Tuning a nanobody against DinB

The starting design is a 123-residue nanobody (VHH) modelled against a largely helical surface of damage-inducible protein DinB from the Bacteroidota/Chlorobiota group. Every structure and binding outcome here is computed, not measured.

Target sequence, possibly one domain of the protein: MKEHFLKLFEYNNWANNKILEIILKENDFPQIALKYFSHLLIAEKTWMVRIKSKEVPSNDFWPEISKNEFRELINKNINEYLELINNSNDKLFDEKIKYKTSKGIEFDSTLKDILTHISMHSMYHRGQVNTALRNSGLEPVNIDFITYTRI

Starting nanobody: QVQLVESGGGLVQAGGSLRLSCAASESLDSIFAMGWFRQAPGPEREFVATIIPGNGKTYYRNSVKGRFTISRDNAKNTVYLQMNNMKPEDTAVYYCAAFVLDEETDDNLEAYWGQGTQVTVSS

Computed backbone of the complex, before any changes:
Amino acid sequence: MKEHFLKLFEYNNWANNKILEIILKENDFPQIALKYFSHLLIAEKTWMVRIKSKEVPSNDFWPEISKNEFRELINKNINEYLELINNSNDKLFDEKIKYKTSKGIEFDSTLKDILTHISMHSMYHRGQVNTALRNSGLEPVNIDFITYTRI
Amino acid sequence: QVQLVESGGGLVQAGGSLRLSCAASESLDSIFAMGWFRQAPGPEREFVATIIPGNGKTYYRNSVKGRFTISRDNAKNTVYLQMNNMKPEDTAVYYCAAFVLDEETDDNLEAYWGQGTQVTVSS
């Protein structure tokens, strides 16, 4: 289970960096695509706070993040997730974590379900980044997981 | 549900000016972002300008920066695009778009589009 999550989150980092490359290169990168990319990175950060059973400090899940700040956020997020996964085992992956939603409603979920959710959620929103790119006359980024596995 | 009604399109000579309006069926305070997109003859649509109604921040495609101005009138629930010093390459169908947070999920933006208004810039 550990090796699977390491691969998923290494892919997640690769995909986020592919989008960052276009953000830094493209003068006319659309603001809606930036908002989706900010949102997915903030969601990754927010879930790490929830995994640590801490209170989420902000209601702004759609912040404006500067192009220079994206690299720092991507790097901080992946470093924290790889550390968590490397220090985990099958027992810890099945452990339930209590957290609150943005609406203050309490839930618990297993660590493995949370990590799976983050991987899927980030890919879902990267799809929306690509839709926003296409709607703005830019080429979508090839970030298919299976493409990554062939590198 | 947000309905958007564009107006103000038409024919203008190069160097001329045109003002587009987009009236929203909802208060601008409930809208995360509004903007203008355009589609020239051909398949590709492009971003033109965006405004964040909550703080008034604006963003422009580089090719229109300094020539086009996006603005808002909260009392009329309307966003405007003032297009000055127009060029033949500005010829397109212009679409107003509104992006609204999905209150059920807090995780998505729902996009609403107007029907488009034709803008033609003659030489």
């Amino acid at each position: 289970m550990k090796e699977h999550f390491l691969k998923l989150f290494e892919y997640n980092n690769w995909a986020n960096n592919k989008i960052l490359e276009i953000i830094l290169k493209e003068n006319d990168f659309p603001q809606i695509a930036l908002k989706y990319f900010s949102h997915l990175l903030i969601a990754e950060k927010t879930w790490m706070v929830r995994i640590k059973s801490k209170e989420v400090p902000s209601n702004d899940f759609w912040p404006e993040i500067s192009k220079n700040e994206f690299r720092e956020l991507i790097n901080k997020n992946i470093n924290e997730y790889l550390e968590l996964i490397n220090n985990s085992n099958d027992k810890l992956f099945d452990e339930k974590i209590k957290y609150k939603t943005s609406k203050g409603i309490e839930f618990d979920s297993t660590l493995k379900d949370i990590l799976t959710h983050i991987s899927m959620h980030s890919m879902y929103h990267r799809g929306q980044v690509n839709t926003a790119l296409r709607n703005s006359g830019l080429e979508p980024v090839n970030i298919d997981f299976i493409t990554y596995t062939r590198i | 549900q947000v309905q958007l009604v564009e107006s103000g399109g038409g024919l203008v000579q190069a160097g001329g000016s045109l003002r587009l309006s987009c009236a929203a069926s909802e208060s601008l305070d409930s809208i995360f972002a509004m903007g203008w997109f355009r589609q020239a003859p051909g398949p590709e649509r492009e971003f033109v300008a965006t405004i964040i109604p909550g703080n008034g921040k604006t963003y422009y495609r580089n090719s229109v920066k300094g020539r086009f101005t996006i603005s808002r009138d909260n009392a009329k629930n309307t966003v405007y695009l003032q297009m000055n010093n127009m060029k033949p390459e500005d010829t397109a169908v212009y679409y107003c778009a509104a992006f609204v947070l999905d209150e059920e999920t807090d995780d998505n933006l729902e996009a609403y589009w107007g029907q488009g208004t034709q803008v033609t810039v003659s030489s």

Numbering runs sequentially along each chain, without an antibody scheme. In the binder's CDR3, Asp107 hydrogen-bonds to target His39, His121 and His125, and Asn108 to target Tyr124 and Gln128. Binder Phe32, Leu101 and Leu109 gather around target Trp62, while binder Phe99 rests on target Ile32. CDR2 contributes Tyr59, and the framework meets target Asp28 and the stretch from Asn135 to Gly137. Each round mutates the nanobody and compares it with the current lead, initially this design.

1. The Ile52→Glu mutation is predicted to boost affinity for the target. This CDR2 isoleucine has no stable partner, whereas glutamate forms a salt bridge with target Lys35 and a hydrogen bond to target Gln31. Those polar contacts probably outweigh the loss of packing between binder Arg61 and target Asp28. The variant becomes the current lead.

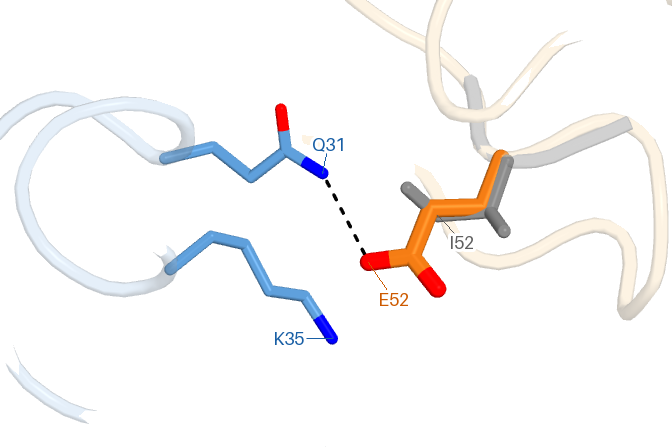
Ile52→Glu beside target Gln31 and Lys35, with the old side chain in gray, the new one in orange and target residues in blue. The close-ups each come from a single predicted structure, whose polar contacts are dashed; some don't hold up in repeat predictions, and the text doesn't count them.

2. After Asp106→Asn, predicted affinity is higher. This CDR3 position keeps its backbone hydrogen bond to target Trp62. Elsewhere, binder Trp113 gains contact with target Asn135, and binder Glu52 loses its bond to target Gln31. Removing a charge from a very acidic loop while preserving side-chain size may help, though the contacts give no clear cause. Asn106 is carried forward.

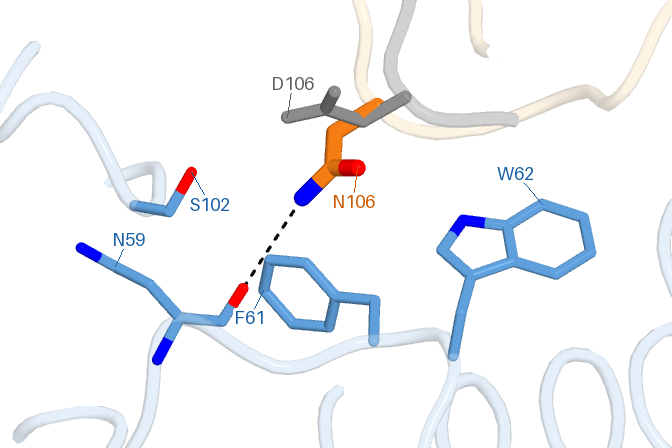
Asp106→Asn with target Asn59, Phe61, Trp62 and Ser102.

3. Checking Leu101→Thr shows predicted affinity sharply down. The CDR3 leucine lies against target Trp62, but threonine only grazes it. A shorter, more polar side chain probably covers too little of the indole ring. Leucine stays.

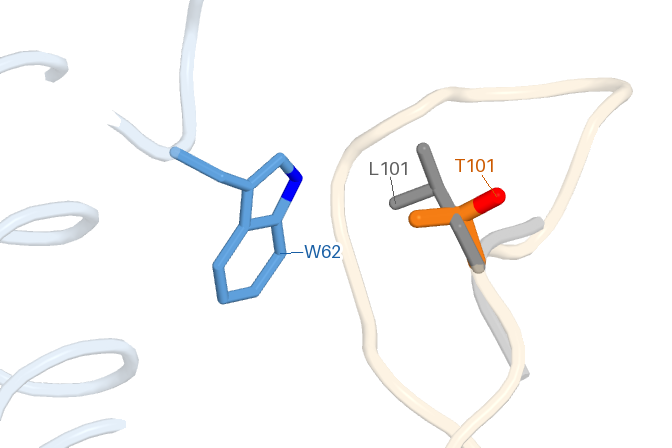
Leu101→Thr next to target Trp62.

4. The Leu109→Met mutation leaves predicted affinity about the same. At this CDR3 position, both residues nestle against target Tyr36 and Trp62 and make a backbone hydrogen bond to that tyrosine. Methionine appears to be an adequate hydrophobic substitute, but the current lead keeps leucine.

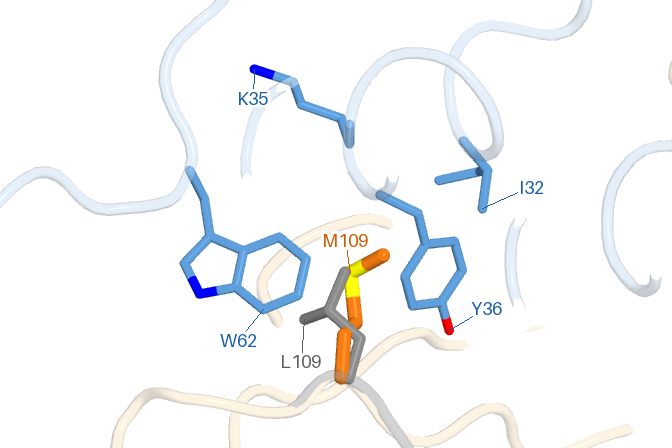
Leu109→Met among target Ile32, Lys35, Tyr36 and Trp62.

5. After Leu109→Gln, expected affinity is far lower. The variant cannot be placed reliably on the target, so its contacts are unknown. Since the similarly sized methionine is tolerated, the likely problem is burying a polar amide against target Tyr36 and Trp62. The mutation is dropped.

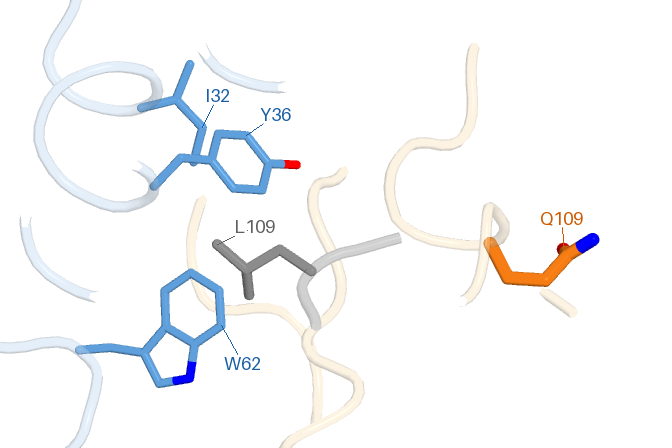
Leu109→Gln laid onto the earlier design's pose, with target Ile32, Tyr36 and Trp62.

6. Asn106→Ile comes back with predicted affinity steeply down. Asparagine has the backbone bond to target Trp62, while the isoleucine variant yields no trustworthy binding geometry to compare. Both aspartate and asparagine support that bond, so a hydrophobic, beta-branched residue may disturb the loop's shape. Asn106 remains.

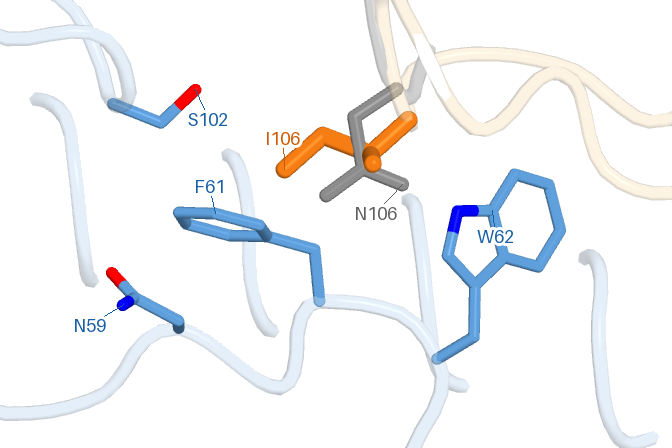
Asn106→Ile with target Asn59, Phe61, Trp62 and Ser102.

7. The Tyr59→Met mutation is predicted to compromise affinity. Methionine preserves this CDR2 position's packing against target Gln31 but loses the hydrogen bond to target Glu64. New hydrogen bonds appear from binder Thr50 and Glu52 to target Gln31, and from binder Asp107 to target His125, yet apparently fail to compensate. The current lead is unchanged.

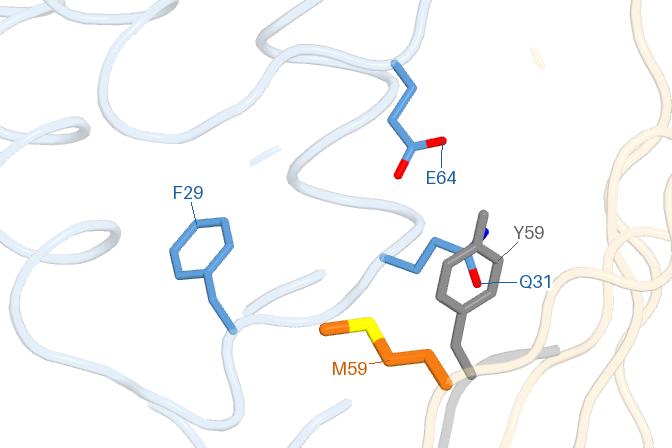
Tyr59→Met near target Phe29, Gln31 and Glu64.

8. After Tyr59→Thr, modelled affinity is lower. Threonine also touches target Gln31 without bonding to target Glu64, despite having a hydroxyl. Together with the methionine result, this suggests that tyrosine's value lies in holding a donor far enough out to reach the carboxylate. Tyrosine is retained.

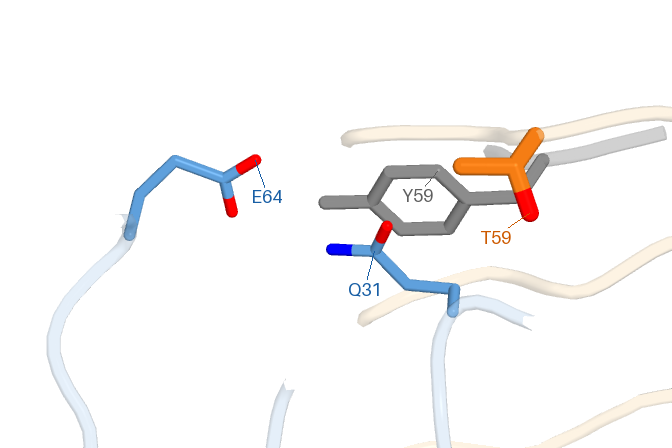
Tyr59→Thr beside target Gln31 and Glu64.

9. For Asp107→Leu, the prediction flags a large drop in affinity. Aspartate sits among target His39, His121 and His125, and the leucine variant has no dependable placement. Leucine's side chain cannot accept hydrogen bonds, so it plausibly removes a polar anchor of CDR3. Aspartate stays.

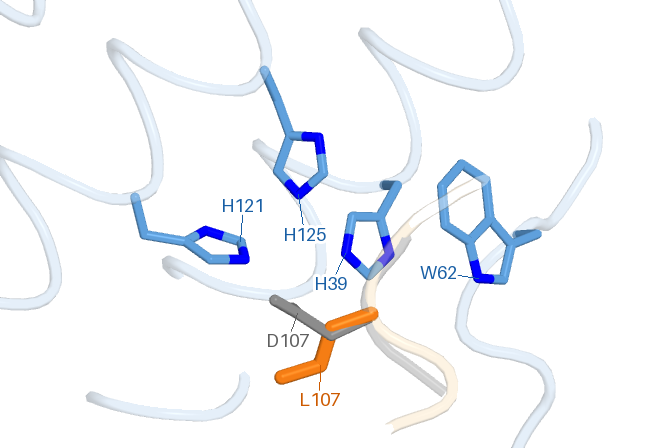
Asp107→Leu with target His39, Trp62, His121 and His125.

10. The Leu101→Glu mutation weakens predicted binding. Glutamate trades packing against target Trp62 for a hydrogen bond to it, and binder Asn106 loses its backbone bond to the same tryptophan. A polar link seems a poor replacement for nonpolar coverage of the ring, and the mutation is not kept.

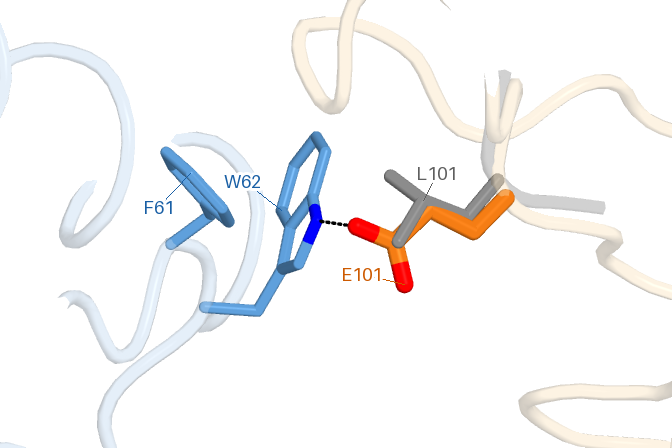
Leu101→Glu beside target Phe61 and Trp62.

11. After Phe99→Trp, computed affinity is higher. Both aromatic residues lean on target Ile32 from CDR3, with no new partner appearing. The larger indole may simply cover that hydrophobic side chain more fully. Trp99 joins Glu52 and Asn106 in the current lead.

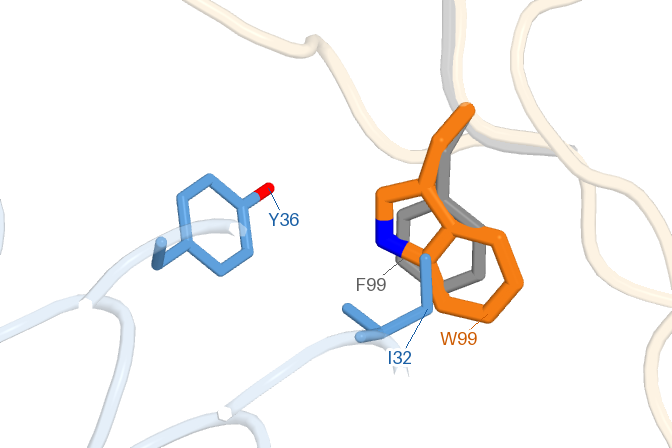
Phe99→Trp with target Ile32 and Tyr36.

12. The check on Pro53→Ala has predicted affinity down. Neither residue holds a lasting contact with the target, and binder Phe37 actually gains packing against target Ser136, so the contacts do not explain the loss. Proline may brace CDR2 next to Glu52, and it stays.

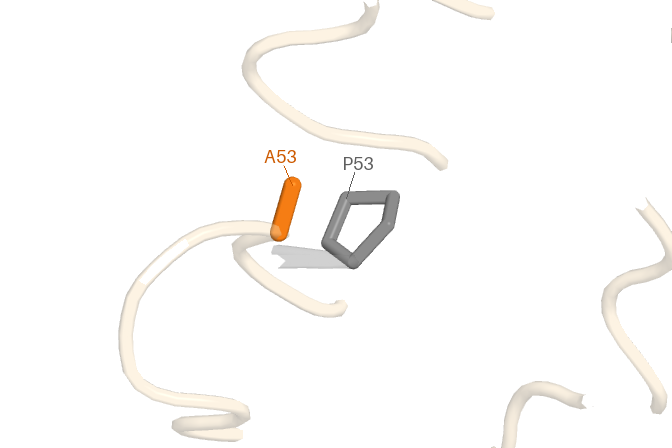
Pro53→Ala, with no target residue near enough to draw.

13. The Leu101→Val mutation is expected to reduce affinity. Valine loses steady contact with target Trp62, and binder Asn106 loses its backbone bond there. Binder Glu52 also ends up near the like-charged target Glu64. Read alongside threonine and glutamate, valine suggests that this position needs both reach and hydrophobicity. Leucine is kept.

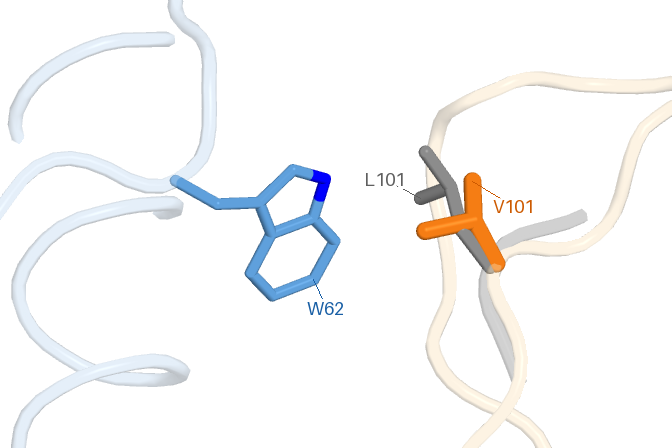
Leu101→Val next to target Trp62.

14. After Glu110→Tyr, predicted affinity is essentially unchanged. Neither side chain engages the target consistently, which probably explains why this CDR3 position tolerates such different chemistry. The current lead retains glutamate.

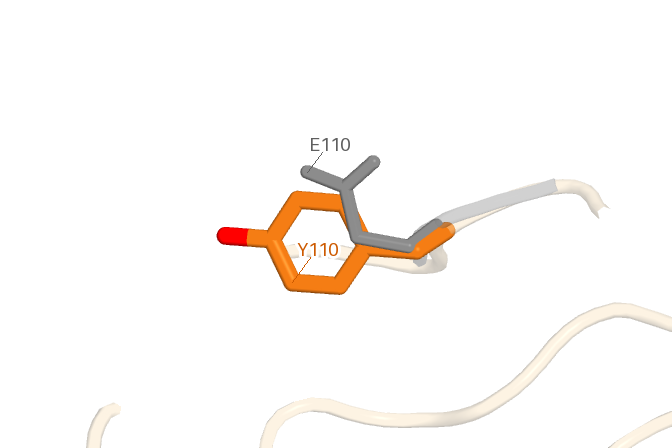
Glu110→Tyr, with no target residue close enough to show.

15. Asp107→Thr registers a large fall in predicted affinity. Threonine keeps the backbone hydrogen bond to target His125 but loses the contacts with target His39 and His121. Binder Glu44 gains a salt bridge to target Arg134, and binder Glu104 a backbone bond to target Lys103, without making up the difference. Taken with leucine, this suggests that the histidines favor a carboxylate and that polarity alone is insufficient. The mutation is discarded.

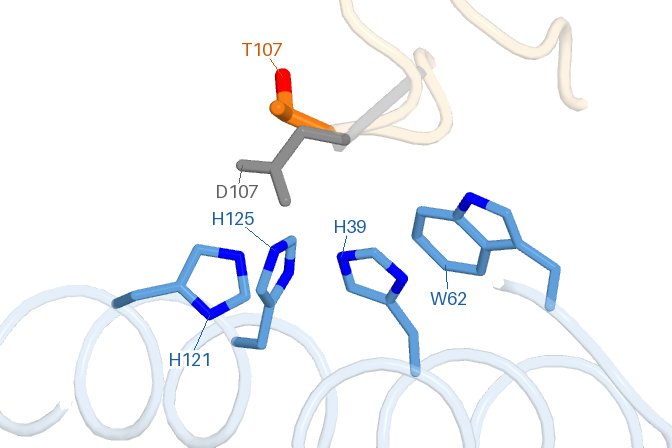
Asp107→Thr with target His39, Trp62, His121 and His125.

The best design overall is Ile52→Glu/Phe99→Trp/Asp106→Asn. It is predicted to bind far better than the start, with moderate confidence in the modelled interface.

Final nanobody: QVQLVESGGGLVQAGGSLRLSCAASESLDSIFAMGWFRQAPGPEREFVATIEPGNGKTYYRNSVKGRFTISRDNAKNTVYLQMNNMKPEDTAVYYCAAWVLDEETNDNLEAYWGQGTQVTVSS

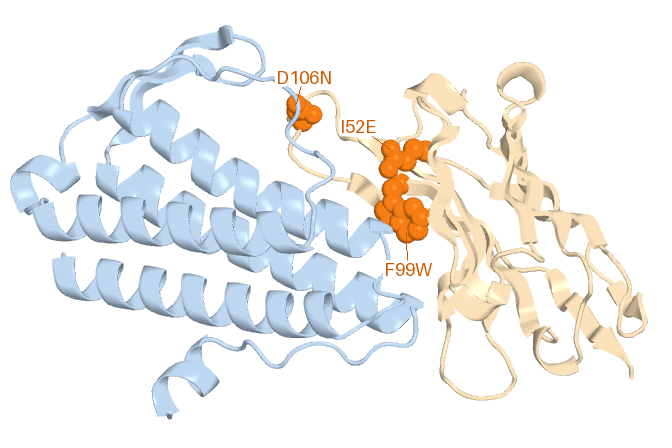
The whole final complex, with the target in pale blue, the binder in pale orange and side chains that differ from the start as orange spheres.

For this target, the predictions favor a CDR3 that combines a polar anchor with hydrophobic packing. Binder Asp107 serves the target's histidine cluster, Leu101 reaches target Trp62, and leucine or methionine at 109 fits against target Tyr36 and Trp62. They also favor a large aromatic at binder position 99 and a small, neutral amide at 106. In CDR2, the preferred residues are Glu52 opposite target Lys35, Tyr59 reaching target Glu64, and Pro53, perhaps for loop shape.

The changes predicted to cost affinity are removing the binder's carboxylate at 107, shortening or charging 101, putting a polar amide at 109 or isoleucine at 106, and giving up Tyr59 or Pro53. Extra contacts elsewhere do not rescue the variants that gain them, so the models favor protecting these positions first.